# A nanobody against a bacterial DUF7352 protein

A lysine on one strand of the target, a bacterial DUF7352 domain-containing protein, was touched by all three CDR loops of the starting nanobody. The structures described here were predicted, and every outcome was calculated from their interfaces rather than measured.

Target sequence: MSRAVWKFVLTPKCTISMPEGAELLHVAAQGGEVCLWALVNPERPVETRRFRAFGTGHAIPAGLSLRFVGTALLAGGALVFHVFEERGQ

Starting nanobody: QVQLAETGGGLVQPGGARTLSCAASESISSFDSVGWYRQAPGKPRELVAEIYGDEPFFYGDSLKGRFTISRDNAANTVNLQMNNLAPEDTALYYCNAEYISRYSVESYWGQGTQVTVSS

With each chain numbered sequentially, that lysine was K13. It formed salt bridges with binder E50 and E98, hydrogen-bonded to S33, and lay against Y52 and I100. Each design was made from the best one so far, called the parent.

## The CDR2 and CDR3 contacts

Y59D with Y103L was disfavored by the calculation. Binder Y59 had hydrogen-bonded to target R52 and E86, whereas aspartate made no steady contact. Binder Y103 had bonded to the backbone of target G32 and rested against L74 and F81; leucine kept only F81. Binder E50 also lost its salt bridge to target R52.

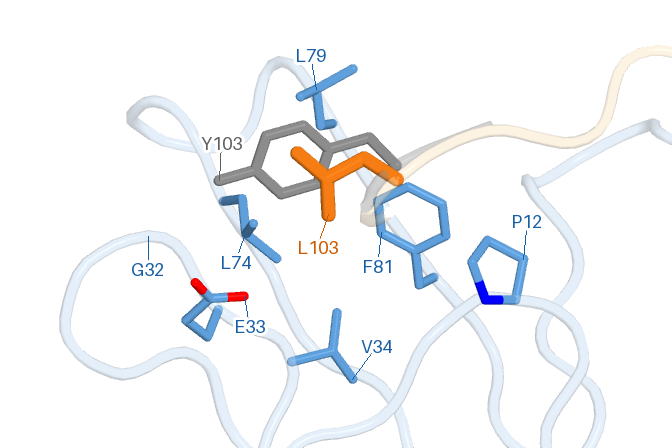
Binder Y103L is shown with the old side chain gray, the new one orange, and target residues including G32, L74 and F81 blue. These views use one predicted model apiece and draw its polar contacts as dashes; the text counts only contacts that most of the models share.

Y52F with F57W was expected to make little difference, so the parent stayed. Phenylalanine lost the hydrogen bond to the target K13 backbone but still covered K13, C14 and T15, suggesting that the ring mattered more than its hydroxyl. Tryptophan kept target R50 and lost E86.

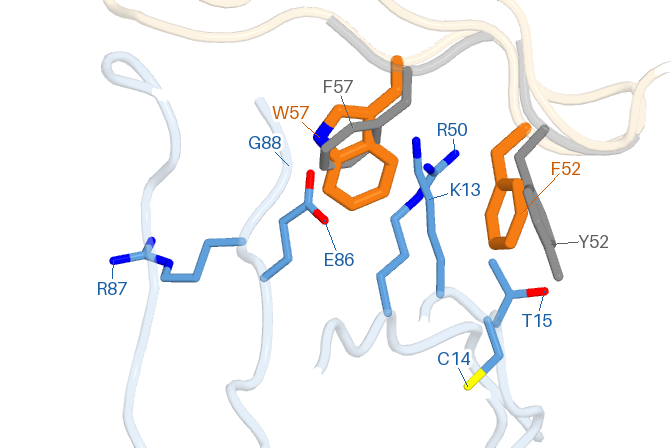
Binder Y52F and F57W are shown with target K13, T15, R50 and E86.

I100L with V105A was strongly disfavored, leaving no reliable model of the complex. Binder I100 had leaned on target K13, and V105 had grazed P12. Beta-branched side chains may suit this spot, though neither change was tested alone.

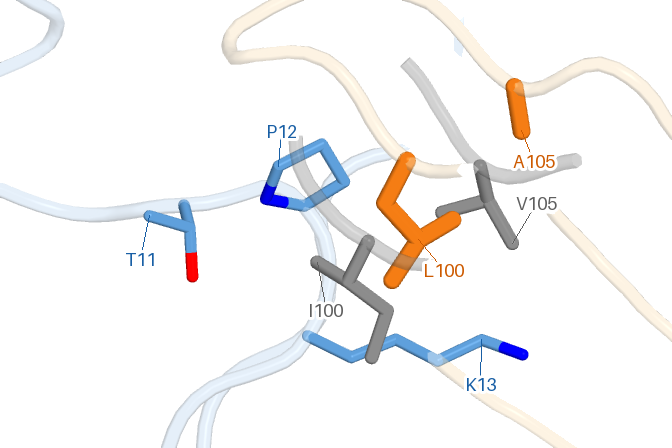
Binder I100L and V105A appear beside target T11, P12 and K13.

S101R with R102P came out about level with the parent and was not kept. Proline gave up the arginine's salt bridge to target E33 and hydrogen bond to G32, while position 101 remained peripheral. New hydrogen bonds from binder Y59 to target R50 and binder K64 to target Q89 may have compensated.

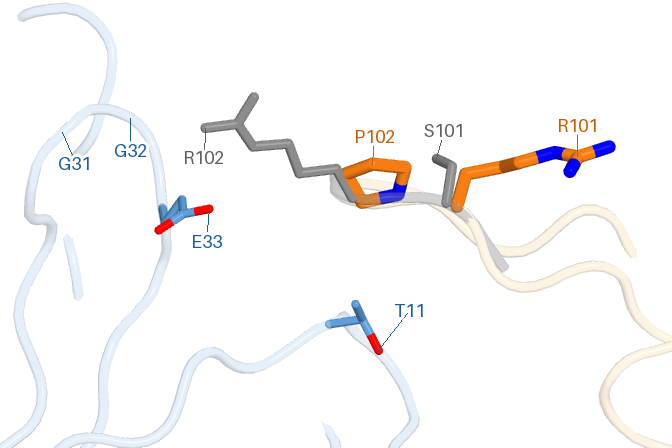
Binder R102P and S101R are drawn with target T11, G32 and E33.

Together, S33W, I100G and R102H were expected to hurt badly, and the nanobody could not be placed with confidence. Binder S33 and I100 had both touched target K13, so tryptophan may have crowded the lysine while glycine removed its packing partner. Histidine, mostly neutral, would also be a poor partner for target E33.

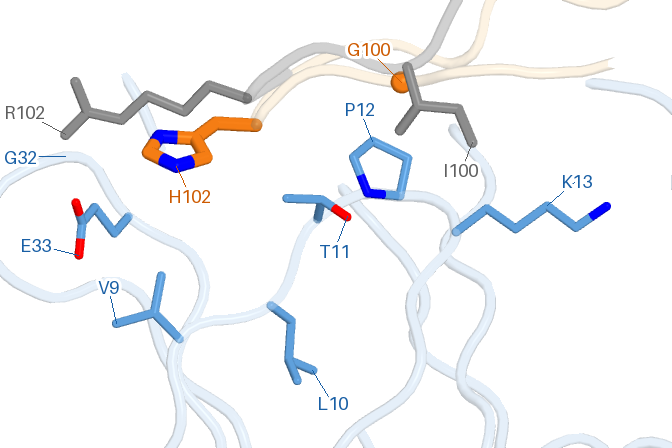
Binder R102H and I100G are shown near target K13, G32 and E33.

The combination of Y52L, F57L and V105M was also heavily disfavored, with no dependable pose. It removed the rings lying against target K13 to T15 and against R50 and E86. Leucine may have been a poor substitute for the flat ring at binder position 52, but the changes could not be separated.

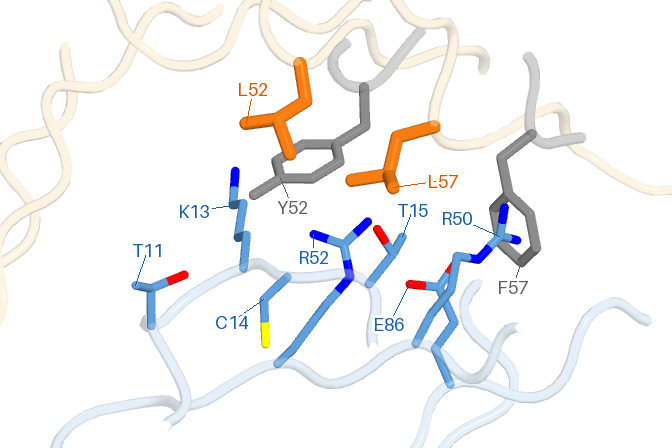
Binder F57L and Y52L appear with target K13, T15, R50 and E86.

F57D with E98Y was expected to hurt greatly, and the binding geometry became uncertain. Tyrosine removed a charge that had paired with target K13, while aspartate put an acid where the ring had met both target R50 and the acidic E86. Either could have contributed.

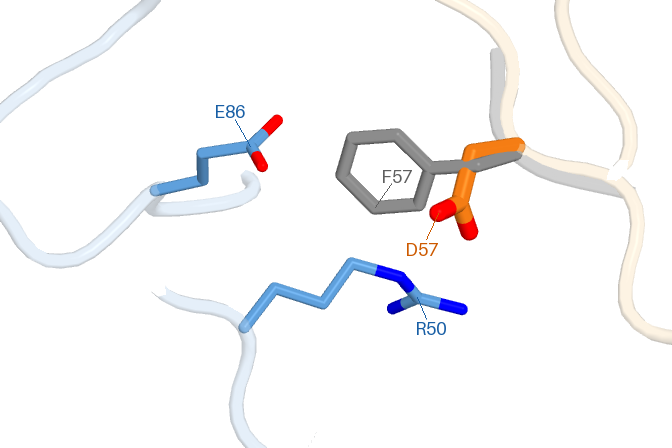
Binder F57D, laid onto the parent's pose, is shown with target R50 and E86.

## The rim of the interface

D54N, R102K and S104K were favored by the calculation, and this design became the parent. Binder K102 kept the salt bridge to target E33 and lay against that residue, though the hydrogen bond to G32 went. Position 54 still had no steady partner, and 104 only brushed target P12. All three changes were carried forward, but the contacts did not clearly explain the gain.

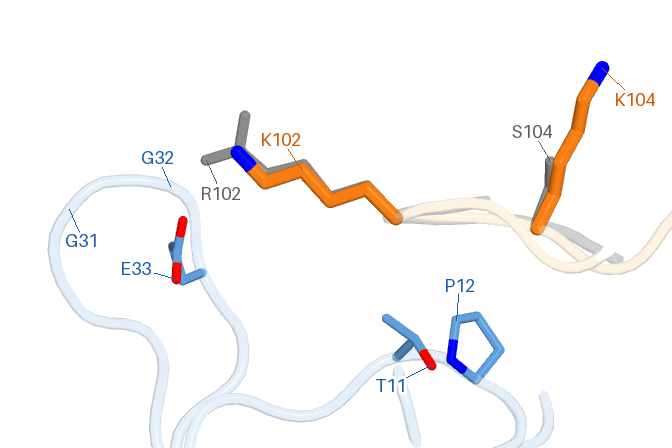
Binder R102K and S104K are drawn beside target P12, G32 and E33.

F57S with F58L was expected to help and gave the next parent. Serine gave up target R50, but binder L58 settled against R50, E86 and G88, where phenylalanine had only skimmed Q89. Binder E55 gained a hydrogen bond to target T15, and framework R45 a backbone bond to target A62. Shedding the bulky rings may have let this face sit closer.

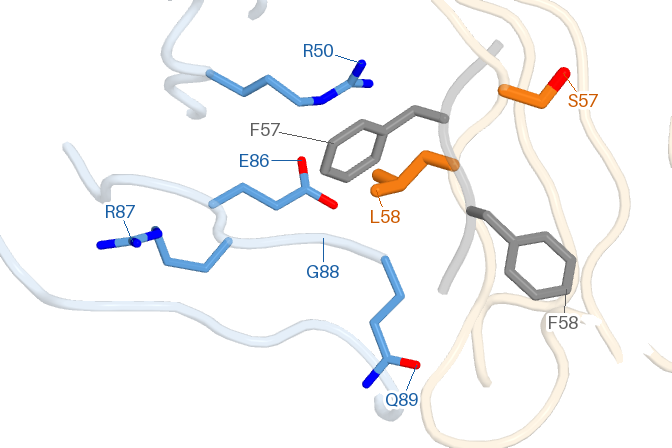
Binder F58L and F57S are shown with target R50, E86, G88 and Q89.

## The lysine strand and the hydrophobic patch

Y52D with Y103W was strongly disfavored. Aspartate left target K13, C14 and T15 for a salt bridge with R50. Tryptophan spread over more of the target, including L10, V34 and A53, but lost the hydrogen bond to G32. The wider contact apparently did not replace what the tyrosines had supplied.

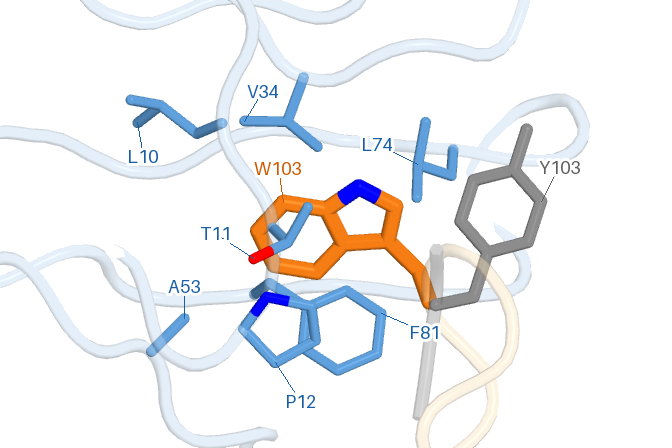
Binder Y103W appears among target L10, P12, V34, A53, L74 and F81.

E98Q with Y103L was expected to hurt severely. Glutamine reduced the salt bridge with target K13 to a neutral hydrogen bond, and leucine kept target L74 and F81 without bonding to G32. Since both positions stayed in contact, the penalty probably reflected the lost charge, the lost phenol group, or both.

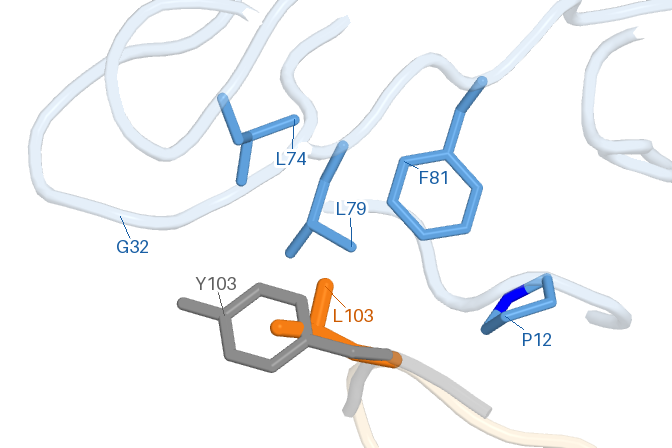
Binder Y103L is drawn with target G32, L74 and F81.

The design carrying L58I, S101N and Y103E was sharply disfavored and yielded no trustworthy complex. A carboxylate would suit the hydrophobic target L74 and F81 poorly, although altered branching at binder position 58 might also have disturbed packing around target E86.

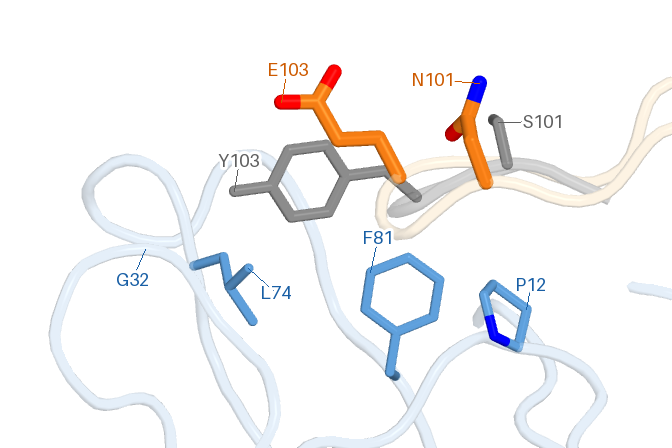
Binder Y103E and S101N are shown near target P12, G32, L74 and F81.

## The CDR3 flank and the CDR2 edge

K104S with V105I was favored, and it became the parent. Binder V105 had by now packed against target P12; isoleucine, one carbon larger, reached K13 as well. Framework D61 also gained a backbone hydrogen bond to target G63. The restored serine barely met the target, so the added packing was the likelier cause, though it was not isolated.

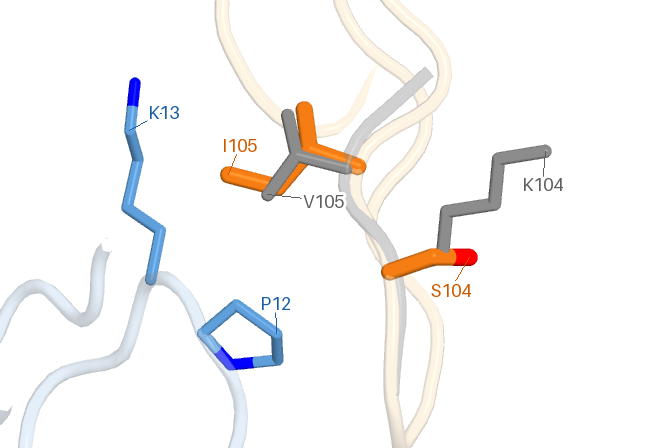
Binder V105I and K104S appear beside target P12 and K13.

E55I with Y103A was expected to hurt a great deal. Isoleucine lost the hydrogen bond and packing with target T15, while alanine lost G32 and L74 and scarcely reached F81. Binder L58 also slipped off target E86 and G88. New polar contacts to target R50 and R52 evidently did not compensate.

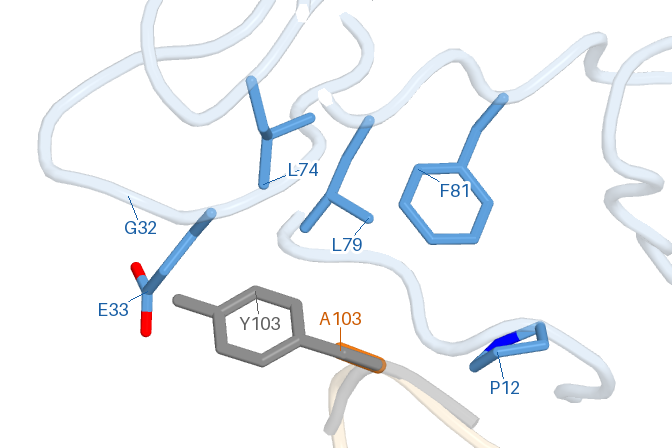
Binder Y103A is shown with target P12, G32, L74 and F81.

L58F with K102R was strongly disfavored, and no convincing pose emerged. In the parent, these positions had met the target's R50 patch and E33. Both changes restored starting residues, so the old contacts did not explain the size of the loss; perhaps phenylalanine no longer fitted the remodelled CDR2.

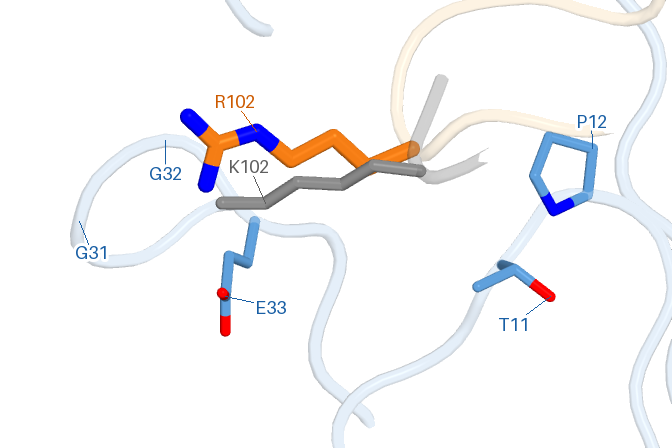
Binder K102R is drawn near target G31, G32 and E33.

S57D, L58I and Y103L together were disfavored by the calculation. Aspartate found no steady partner, isoleucine kept target R50 but lost E86 and G88, and leucine again missed the bond to G32. Binder E55 and D61 lost their hydrogen bonds too, suggesting a wider shift in seating.

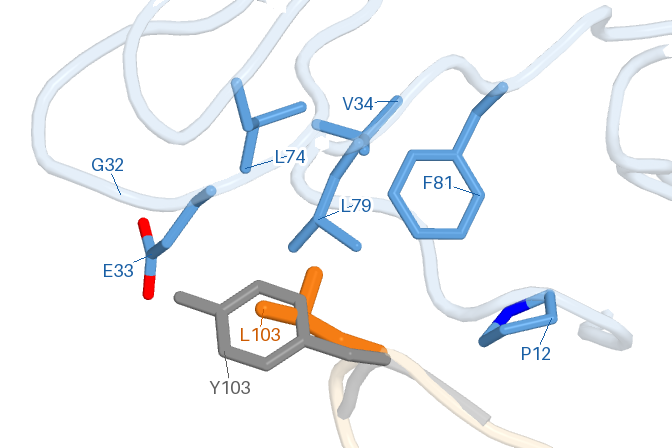
Binder Y103L appears with target G32, L74, L79 and F81.

## The whole interface

The best design came from K104S with V105I, and differed from the start by D54N, F57S, F58L, R102K and V105I. The calculation strongly favored it over the starting nanobody, although its predicted interface was only moderately confident.

Final nanobody: QVQLAETGGGLVQPGGARTLSCAASESISSFDSVGWYRQAPGKPRELVAEIYGNEPSLYGDSLKGRFTISRDNAANTVNLQMNNLAPEDTALYYCNAEYISKYSIESYWGQGTQVTVSS

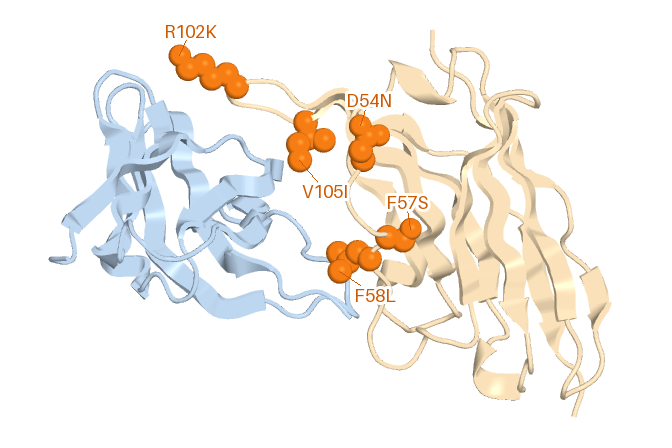
The final complex is shown with the target pale blue, the binder pale orange, and side chains that differ from the start as orange spheres.

The predictions favored a binder that surrounded target K13 with acids at positions 50 and 98, an aromatic ring at 52, and isoleucines at 100 and 105. At binder position 103 they favored tyrosine, which both covered target L74 and F81 and hydrogen-bonded to G32. Every design replacing it was disfavored, though each carried other changes.

Around this core, the preferred binder had a small serine at 57 beside a leucine at 58 that met target R50, E86 and G88. Its E55 bonded to target T15, its K102 paired with target E33, and its framework made backbone bonds to target A62 and G63. The calculations argued against neutralizing binder E98, removing the ring at 52, reshaping 100 or the leucine at 58, and trading the hydrogen bond at 103 for hydrophobic contact alone.